# A minibinder on a cyclophilin-like domain

The target was a cyclophilin-like domain-containing protein from Chitinophagaceae, possibly a single domain of it. The binder was a helical miniprotein of 70 residues.

Target sequence: MNLNPTKVSAVLCLLTIAACRKSDDNNTSAGKGGNTAVIAKMAHHNISKNIINGTVYIKYNSLDAPANDTYDDSIACQIINEVPIAAFPSLKKGDYYFFARGYDTSFAASVVGGTPYTISDNSTQVDTLAVAVDEKR

Starting design: SEEEEEAKREAYQIYRLLVIKALKSFKKGEVSKSEARKMLKFLEERNPAIAEVVKEVREEVEAAEEEEEQ

The two are predicted to dock like this:
């Protein structure tokens, strides 16, 4: 027992490190339960007034569009002052991918587009996010 | 001016929508009562015109049974 005191010290250090790392995972994971509200606003060539049937999709813990087109939540836009708006209340610090789809009546075309967005802290805040869309091919 | 009044109406509608969404998130158990309380206070401070909507929603949040760790 007295011959290997270093071995015991190393084990104690490892346990301490593991406990600290578990704490951080819960605080940095994207998703609901945080302090940021995001107002997603759709625009086609910086013009919002002709977009109808808008829906904004959100992917947690990703800065890229999911390959299988599977999102964690979606919100149908409400038209406020001629702008299609989806409000995501209570998001945590983390990485997100926002994807919007709709129909632009002035172009007579379906429009889609997505943007990554990172919420960098857990302070209480309201962020406005422009989701640019373009005609579907 | 007309632009200023449009901007106020837009902000009122957006913040009212955020208040309603905060209540829905709380009722679904996605946020705690404490988190809902903080967001409602913040929204009202940012746009005092929504004070009556916030008052009604705050009453619902405070009356609801909080999820317990047991």
């Amino acid at each position: 027992m007295n011959l290997n005191p270093t071995k015991v010290s190393a084990v104690l250090c490892l346990l301490t490190i593991a406990a600290c790392r578990k704490s951080d995972d819960n605080n940095t994971s994207a998703g609901k339960g945080g302090n940021t509200a995001v107002i997603a606003k759709m625009a086609h060539h910086n013009i919002s007034k002709n977009i109808i049937n808008g829906t904004v999709y959100i992917k947690y813990n990703s800065l890229d569009a999911p390959a299988n087109d599977t999102y964690d939540d979606s919100i149908a836009c409400q038209i406020i002052n001629e702008v299609p708006i989806a409000a995501f209340p209570s998001l945590k610090k983390g990485d997100y991918y926002f994807f919007a789809r709709g129909y632009d009546t002035s172009f007579a075309a379906s429009v889609v587009g997505g943007t990554p967005y990172t919420i960098s802290d857990n302070s209480t805040q309201v962020d406005t996010l422009a989701v640019a869309v373009d005609e579907k091919r | 001016s007309e632009e200023e009044e449009e901007a106020k109406r837009e902000a009122y509608q957006i913040y009212r929508l955020l208040v309603i969404k905060a209540l829905k998130s709380f009722k679904k158990g996605e946020v705690s009562k404490s988190e809902a309380r903080k967001m409602l206070k913040f929204l009202e401070e940012r746009n005092p015109a929504i004070a009556e909507v916030v008052k009604e929603v705050r009453e619902e949040v405070e009356a609801a049974e909080e999820e317990e760790e047991q």

The site lay across several target strands, where A37, I39, I80, I85, A87 and V126 formed a nonpolar surface. Target K41 sat on one of these strands, and nearby target loops supplied K32, N81, P89 and T124. The binder approached with helix 1, helix 2 and the loop between them.

All structures, and all judgments of whether binding rose, fell or held, were computed rather than measured. Each variant was compared with the working design, the best one up to that point. Residues below belong to the binder unless labelled as the target's.

## The helices and the target's strands

I14->R with E30->T was predicted to bind far more weakly than the start. I14 had rested among target I39, I80 and I85, while E30 had formed a salt bridge with target K32. The variant could not be placed reliably. Putting a charge among isoleucines and removing an ion pair were both plausible causes.

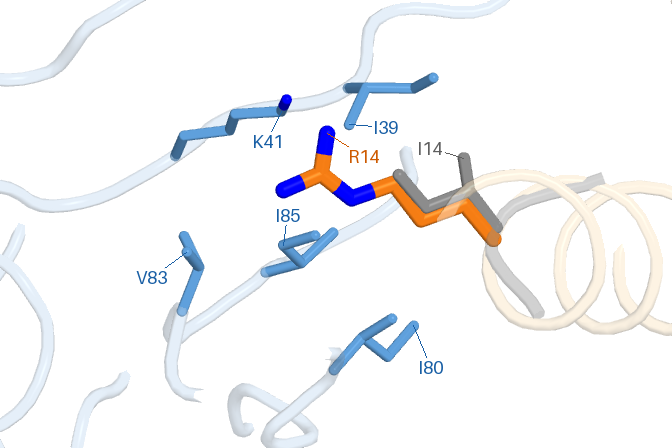
I14->R overlaid on the earlier pose near target I39, I80 and I85, with the old side chain gray, the new one orange and target residues blue. Dashes in these pictures mark polar contacts in a single prediction; some don't hold up in repeat predictions, and the text doesn't count them.

Computed binding went down with F42->Y and R46->K. Y42 lay against target T124, Q125 and V126, just as F42 had. R46 had grazed target V126, whereas K46 made no lasting contact. These small differences did not explain the decline, and the start remained the working design.

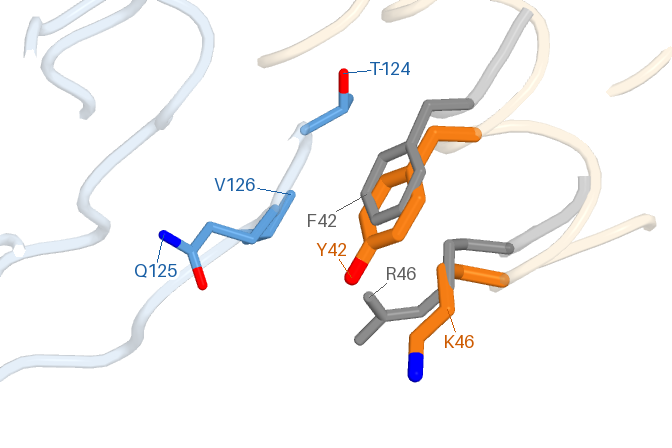
F42->Y and R46->K beside target T124, Q125 and V126.

The pair E30->Q and R46->Q was expected to hurt binding greatly. No dependable bound structure emerged. Glutamine is about the size of glutamate but is neutral, so it could not reproduce the salt bridge to target K32. That seemed a likely cost, though the edit at 46, on the fringe of target V126, may have shared the blame.

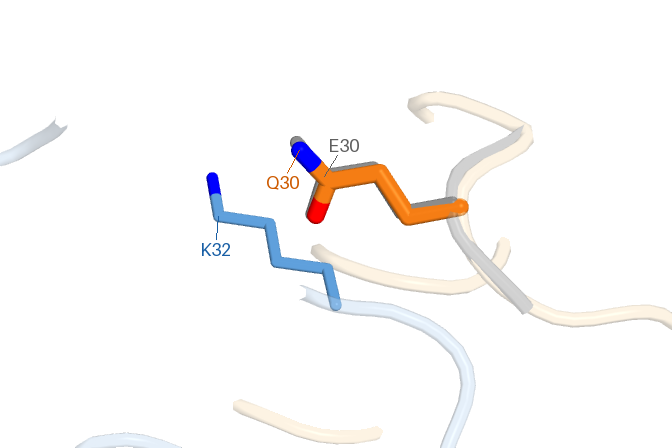
E30->Q near target K32, overlaid on the earlier pose.

L18->W alone was predicted to diminish binding sharply. Leucine had fitted against target I39 and V126, and with tryptophan the binder's position became uncertain. The indole was probably too bulky for the space between helix 1 and the strands.

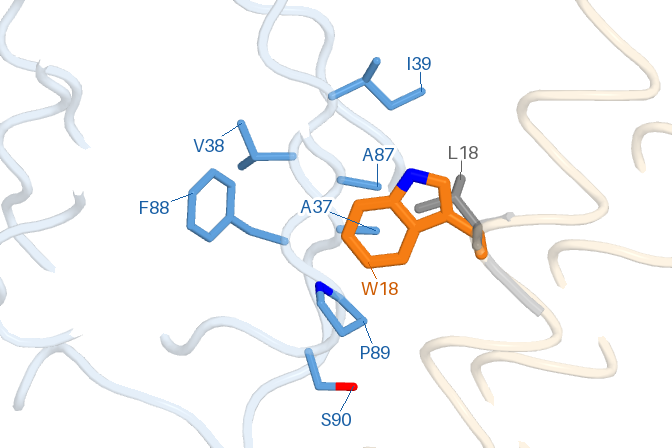
L18->W on the earlier pose, facing target A37, I39, A87 and P89.

## The charged ends of the site

With E30->K, computed binding fell steeply. E30 had lain along target K32 and paired with its charge, while the variant had no well-defined placement. This single edit showed that the loop position mattered in itself, presumably because attraction had turned into repulsion between two lysines.

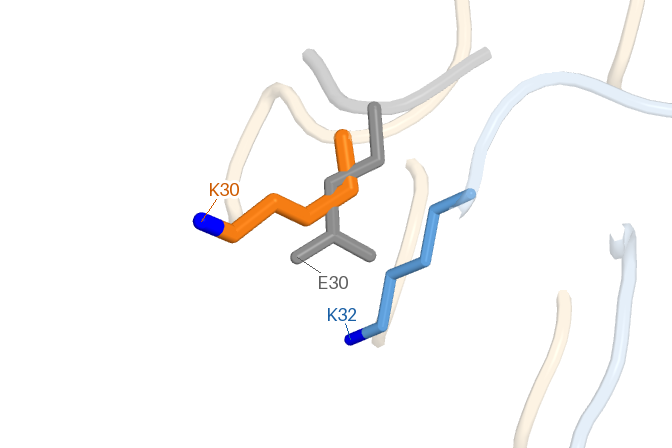
E30->K next to target K32.

A variant carrying E10->K and R46->T was predicted to bind much more weakly. E10 had made a salt bridge to target K41 and a hydrogen bond to target N81, and R46 had only brushed target V126. The new contacts could not be determined. Charge reversal opposite target K41 was the natural suspect, but it was not tested alone.

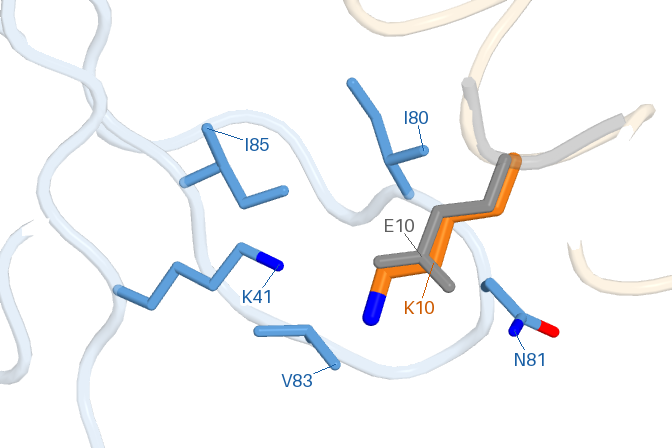
E10->K superimposed on the earlier pose near target K41 and N81.

## Packing along the helices and their connecting loop

M39->I was expected to hurt binding severely. M39, on helix 2, had reached target N35 and T124, and no trustworthy complex was obtained with isoleucine. Both residues are nonpolar, so shape was the likelier issue: methionine is long and flexible, whereas isoleucine branches close to the backbone.

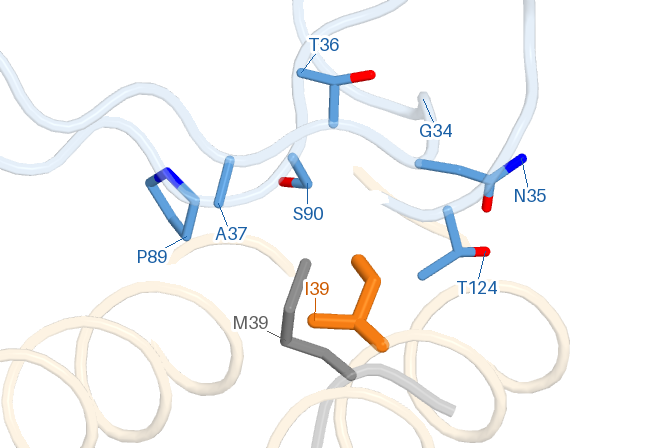
M39->I among target N35, T36, A37, S90 and T124.

L17->Y lowered computed binding. This helix 1 leucine had leaned on target Q78 and A87, and the variant's binding mode was unclear. A rigid ring with a polar tip may have suited that surface less well than a compact aliphatic group.

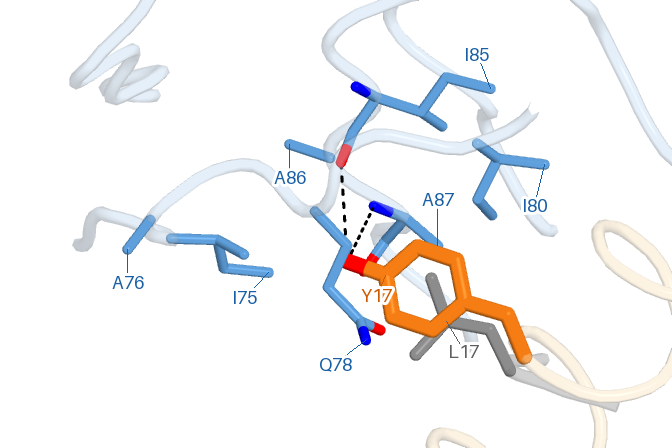
L17->Y near target Q78, I80, I85 and A87.

Together, Q13->R and V31->P were predicted to diminish binding greatly. Q13 had touched target I80, and V31 had touched target G33, but the variant found no convincing position. Arginine brought charge near a nonpolar residue, and proline could have distorted the loop that presented E30. Their effects could not be separated.

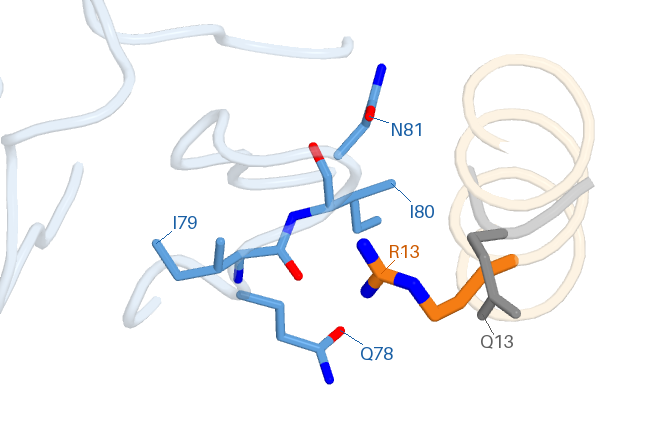
Q13->R on the earlier pose, beside target Q78, I80 and N81.

The E30->D variant was predicted to bind more weakly. Its placement was unreliable, so the fate of the salt bridge to target K32 was unknown. Aspartate kept the negative charge but was one methylene shorter. The penalty, milder than for lysine, suggested that both charge and reach counted here.

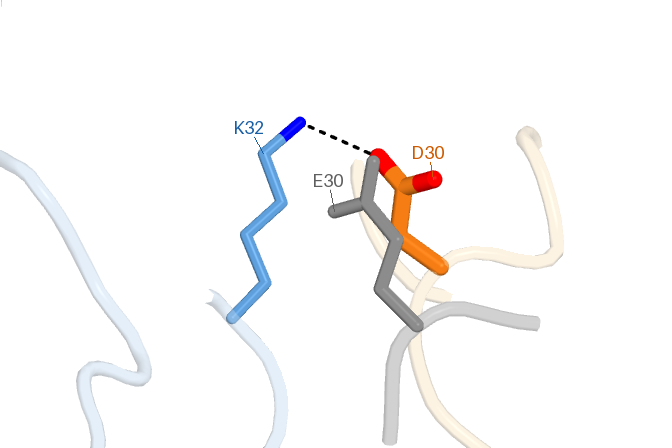
E30->D opposite target K32.

Y15->I with L17->T sent computed binding far down. Y15 had been at the edge of target V126, while L17 had covered target Q78 and A87. No clear complex remained to inspect. Threonine offered less nonpolar surface, and two new beta-branched residues might also have made helix 1 less stable.

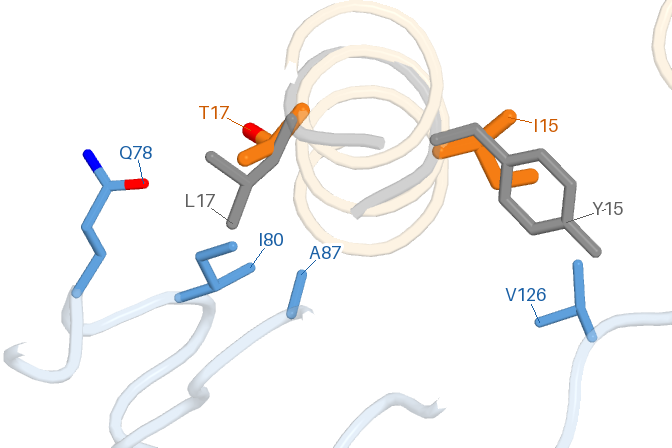
Y15->I and L17->T overlaid on the earlier pose with target Q78, I80, A87 and V126.

Combining L18->T and A22->G was expected to hurt binding badly. L18 had met target I39 and V126, and A22 had just reached target P89. The variant could not be positioned with any certainty. Both edits removed nonpolar bulk from this face of helix 1, and glycine may have loosened the helix as well.

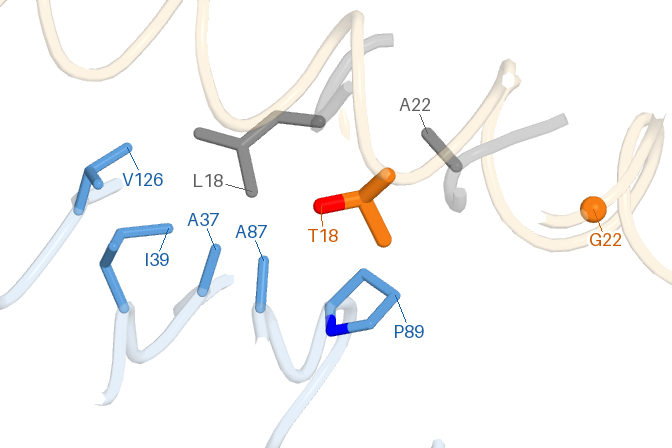
L18->T and A22->G facing target A37, I39, A87, P89 and V126.

## Around target V126 and P89

R46->K by itself was predicted to bind far more tightly, and it became the working design. K46 gave up arginine's marginal contact with target V126 and made no steady one of its own. Elsewhere, K21 gained a hydrogen bond to the backbone of target A87, and S25 gained one to target S90. The benefit therefore looked indirect, perhaps a small change in how the binder sat. Since the same edit had fared worse alongside F42->Y, tyrosine appeared to have been the liability in that pair.

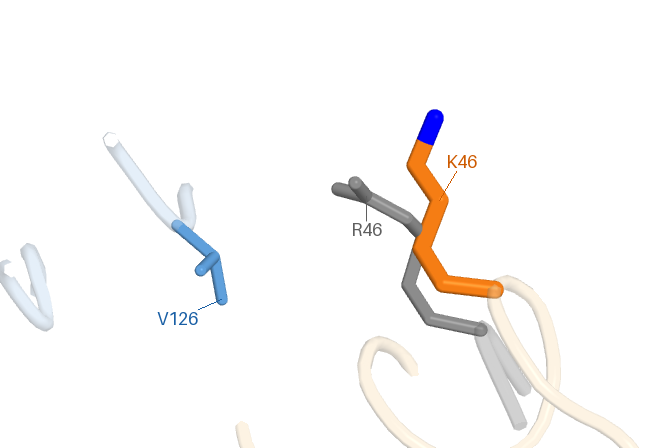
R46->K near target V126.

On this background, L18->W with E35->D caused a large drop in computed binding. L18 had contacted target I39 and V126, while E35 had only skimmed target G33 and N35. The bound arrangement was unresolved. Tryptophan had already been damaging alone, so little could be learned about aspartate at 35.

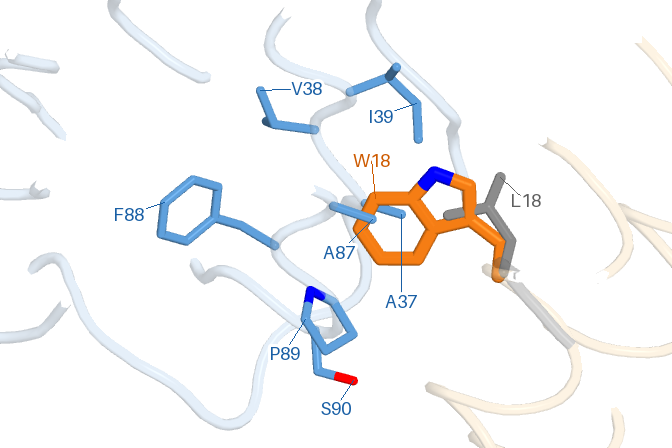
L18->W superimposed on the earlier pose near target A37, I39, A87 and P89.

L18->V and A22->L were predicted to boost binding, and both joined K46 in the working design. V18 kept target I39 and exchanged target V126 for target P89. L22 also settled against that proline, where A22 had lacked a steady contact. Meanwhile Y15 closed onto target V126, and M39 onto target N35. Shifting nonpolar bulk one turn along the helix may have matched the surface better, though neither edit was isolated.

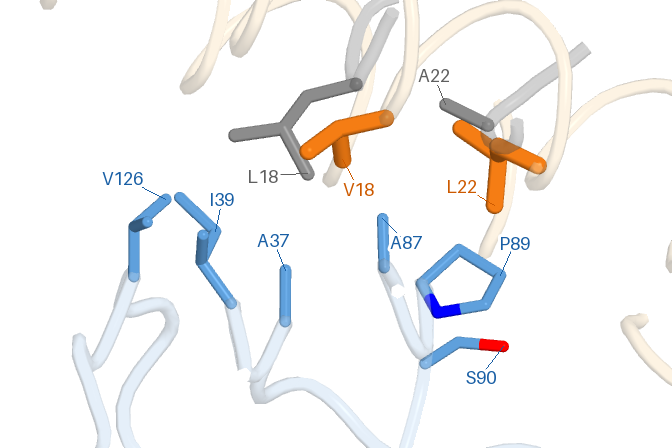
L18->V and A22->L with target A37, I39, P89 and V126.

## The loops and the flanks of the helices

With E6->K and V31->E, the binder was predicted to bind much more weakly. E6 had rested on target N81, and V31 had lightly met target G33 and S90. The variant had no credible docking position. A charge at 31 might have been hard to accommodate against the target's loops, but the old contacts did not single out either edit.

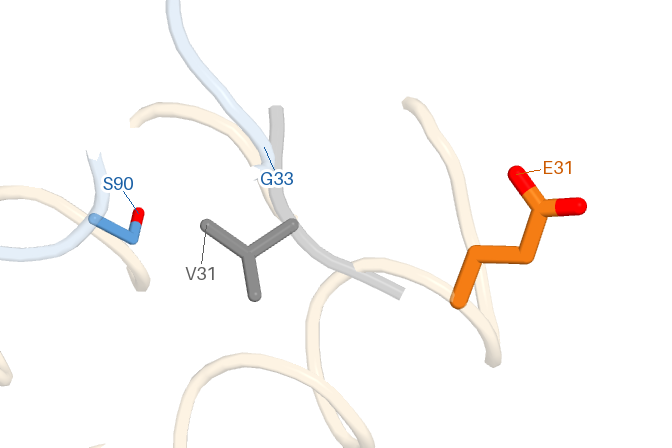
V31->E on the earlier pose, near target G33 and S90.

A49->D left computed binding about the same and was not carried forward. Neither residue at this loop position held a contact with the target, which probably explained the tolerance. Y15 lost its packing against target V126 with no evident net cost.

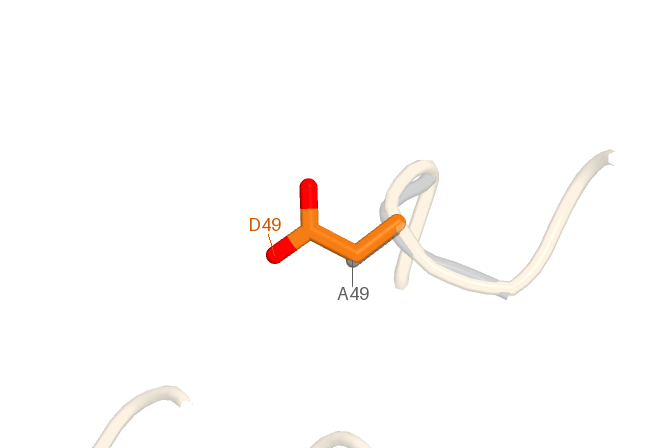
A49->D, with no target residue close enough to be drawn.

L22->F plus E30->K was expected to diminish binding heavily. L22 had sat against target P89, E30 had paired with target K32, and the variant's contacts could not be established. The charge reversal had been very harmful alone and could have accounted for the result, leaving the effect of phenylalanine open.

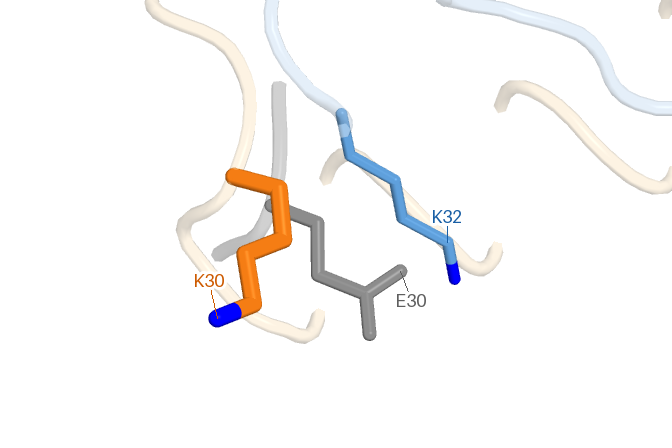
E30->K beside target K32.

Computed binding went up with K21->N and F42->G, and both edits were kept. Like lysine, N21 lay against target P89, but it also restored the hydrogen bond to the backbone of target A87, lost when V18 and L22 came in. A short amide is well suited to an exposed strand backbone. G42 only grazed target T124, giving up the ring's packing on target T124, Q125 and V126.

Elsewhere, V18 moved from target I39 to target A37, and S25 formed a hydrogen bond to target K32. E10 stopped packing against target N81, and E30 came near the like charge of target D73. Removing the ring may have let the binder settle differently, or asparagine may have outweighed a cost from glycine.

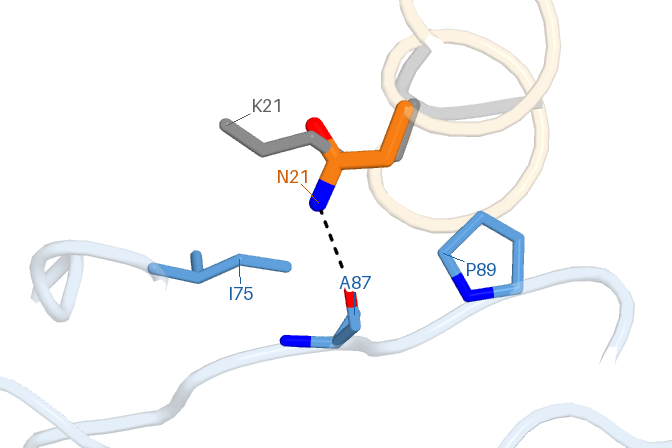
K21->N near target I75, A87 and P89.

## The whole interface

The best design carried L18->V, K21->N, A22->L, F42->G and R46->K. It was predicted to bind far more tightly than the start, and its interface was modelled with confidence.

Final design: SEEEEEAKREAYQIYRLVVINLLKSFKKGEVSKSEARKMLKGLEEKNPAIAEVVKEVREEVEAAEEEEEQ

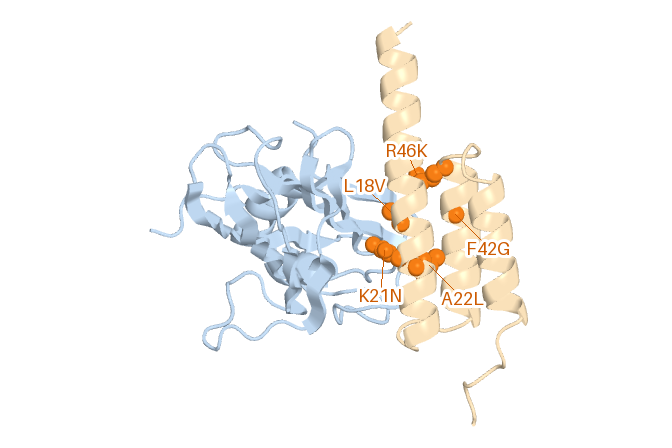
The final complex, with the target pale blue, the binder pale orange and side chains that differ from the start as orange spheres.

The predictions favored an aliphatic face on helix 1: I14 on target I39 and I85, L17 on target A87, V18 on target A37, and L22 on target P89. Q13 and Y15 flanked it, on target I80 and V126 respectively, and the amide of N21 reached the target backbone. Glutamates held the two ends, E10 with target K41 and E30 with target K32. The evidence was firmest for E30, where even aspartate fell short.

On helix 2, the predictions preferred flexible methionine at 39, which finished against target N35, T36, A37 and S90. They also preferred lysine to arginine at 46, finally beside target T124 and Q125. The ring at 42 was dispensable, at least together with N21.

The edits most clearly disfavored were tryptophan at 18, tyrosine at 17 or 42, isoleucine at 39, and a reversed or shortened charge at 30. Paired edits also suggested avoiding a positive charge at 10 and charged or polar residues at 14, 17 and 18.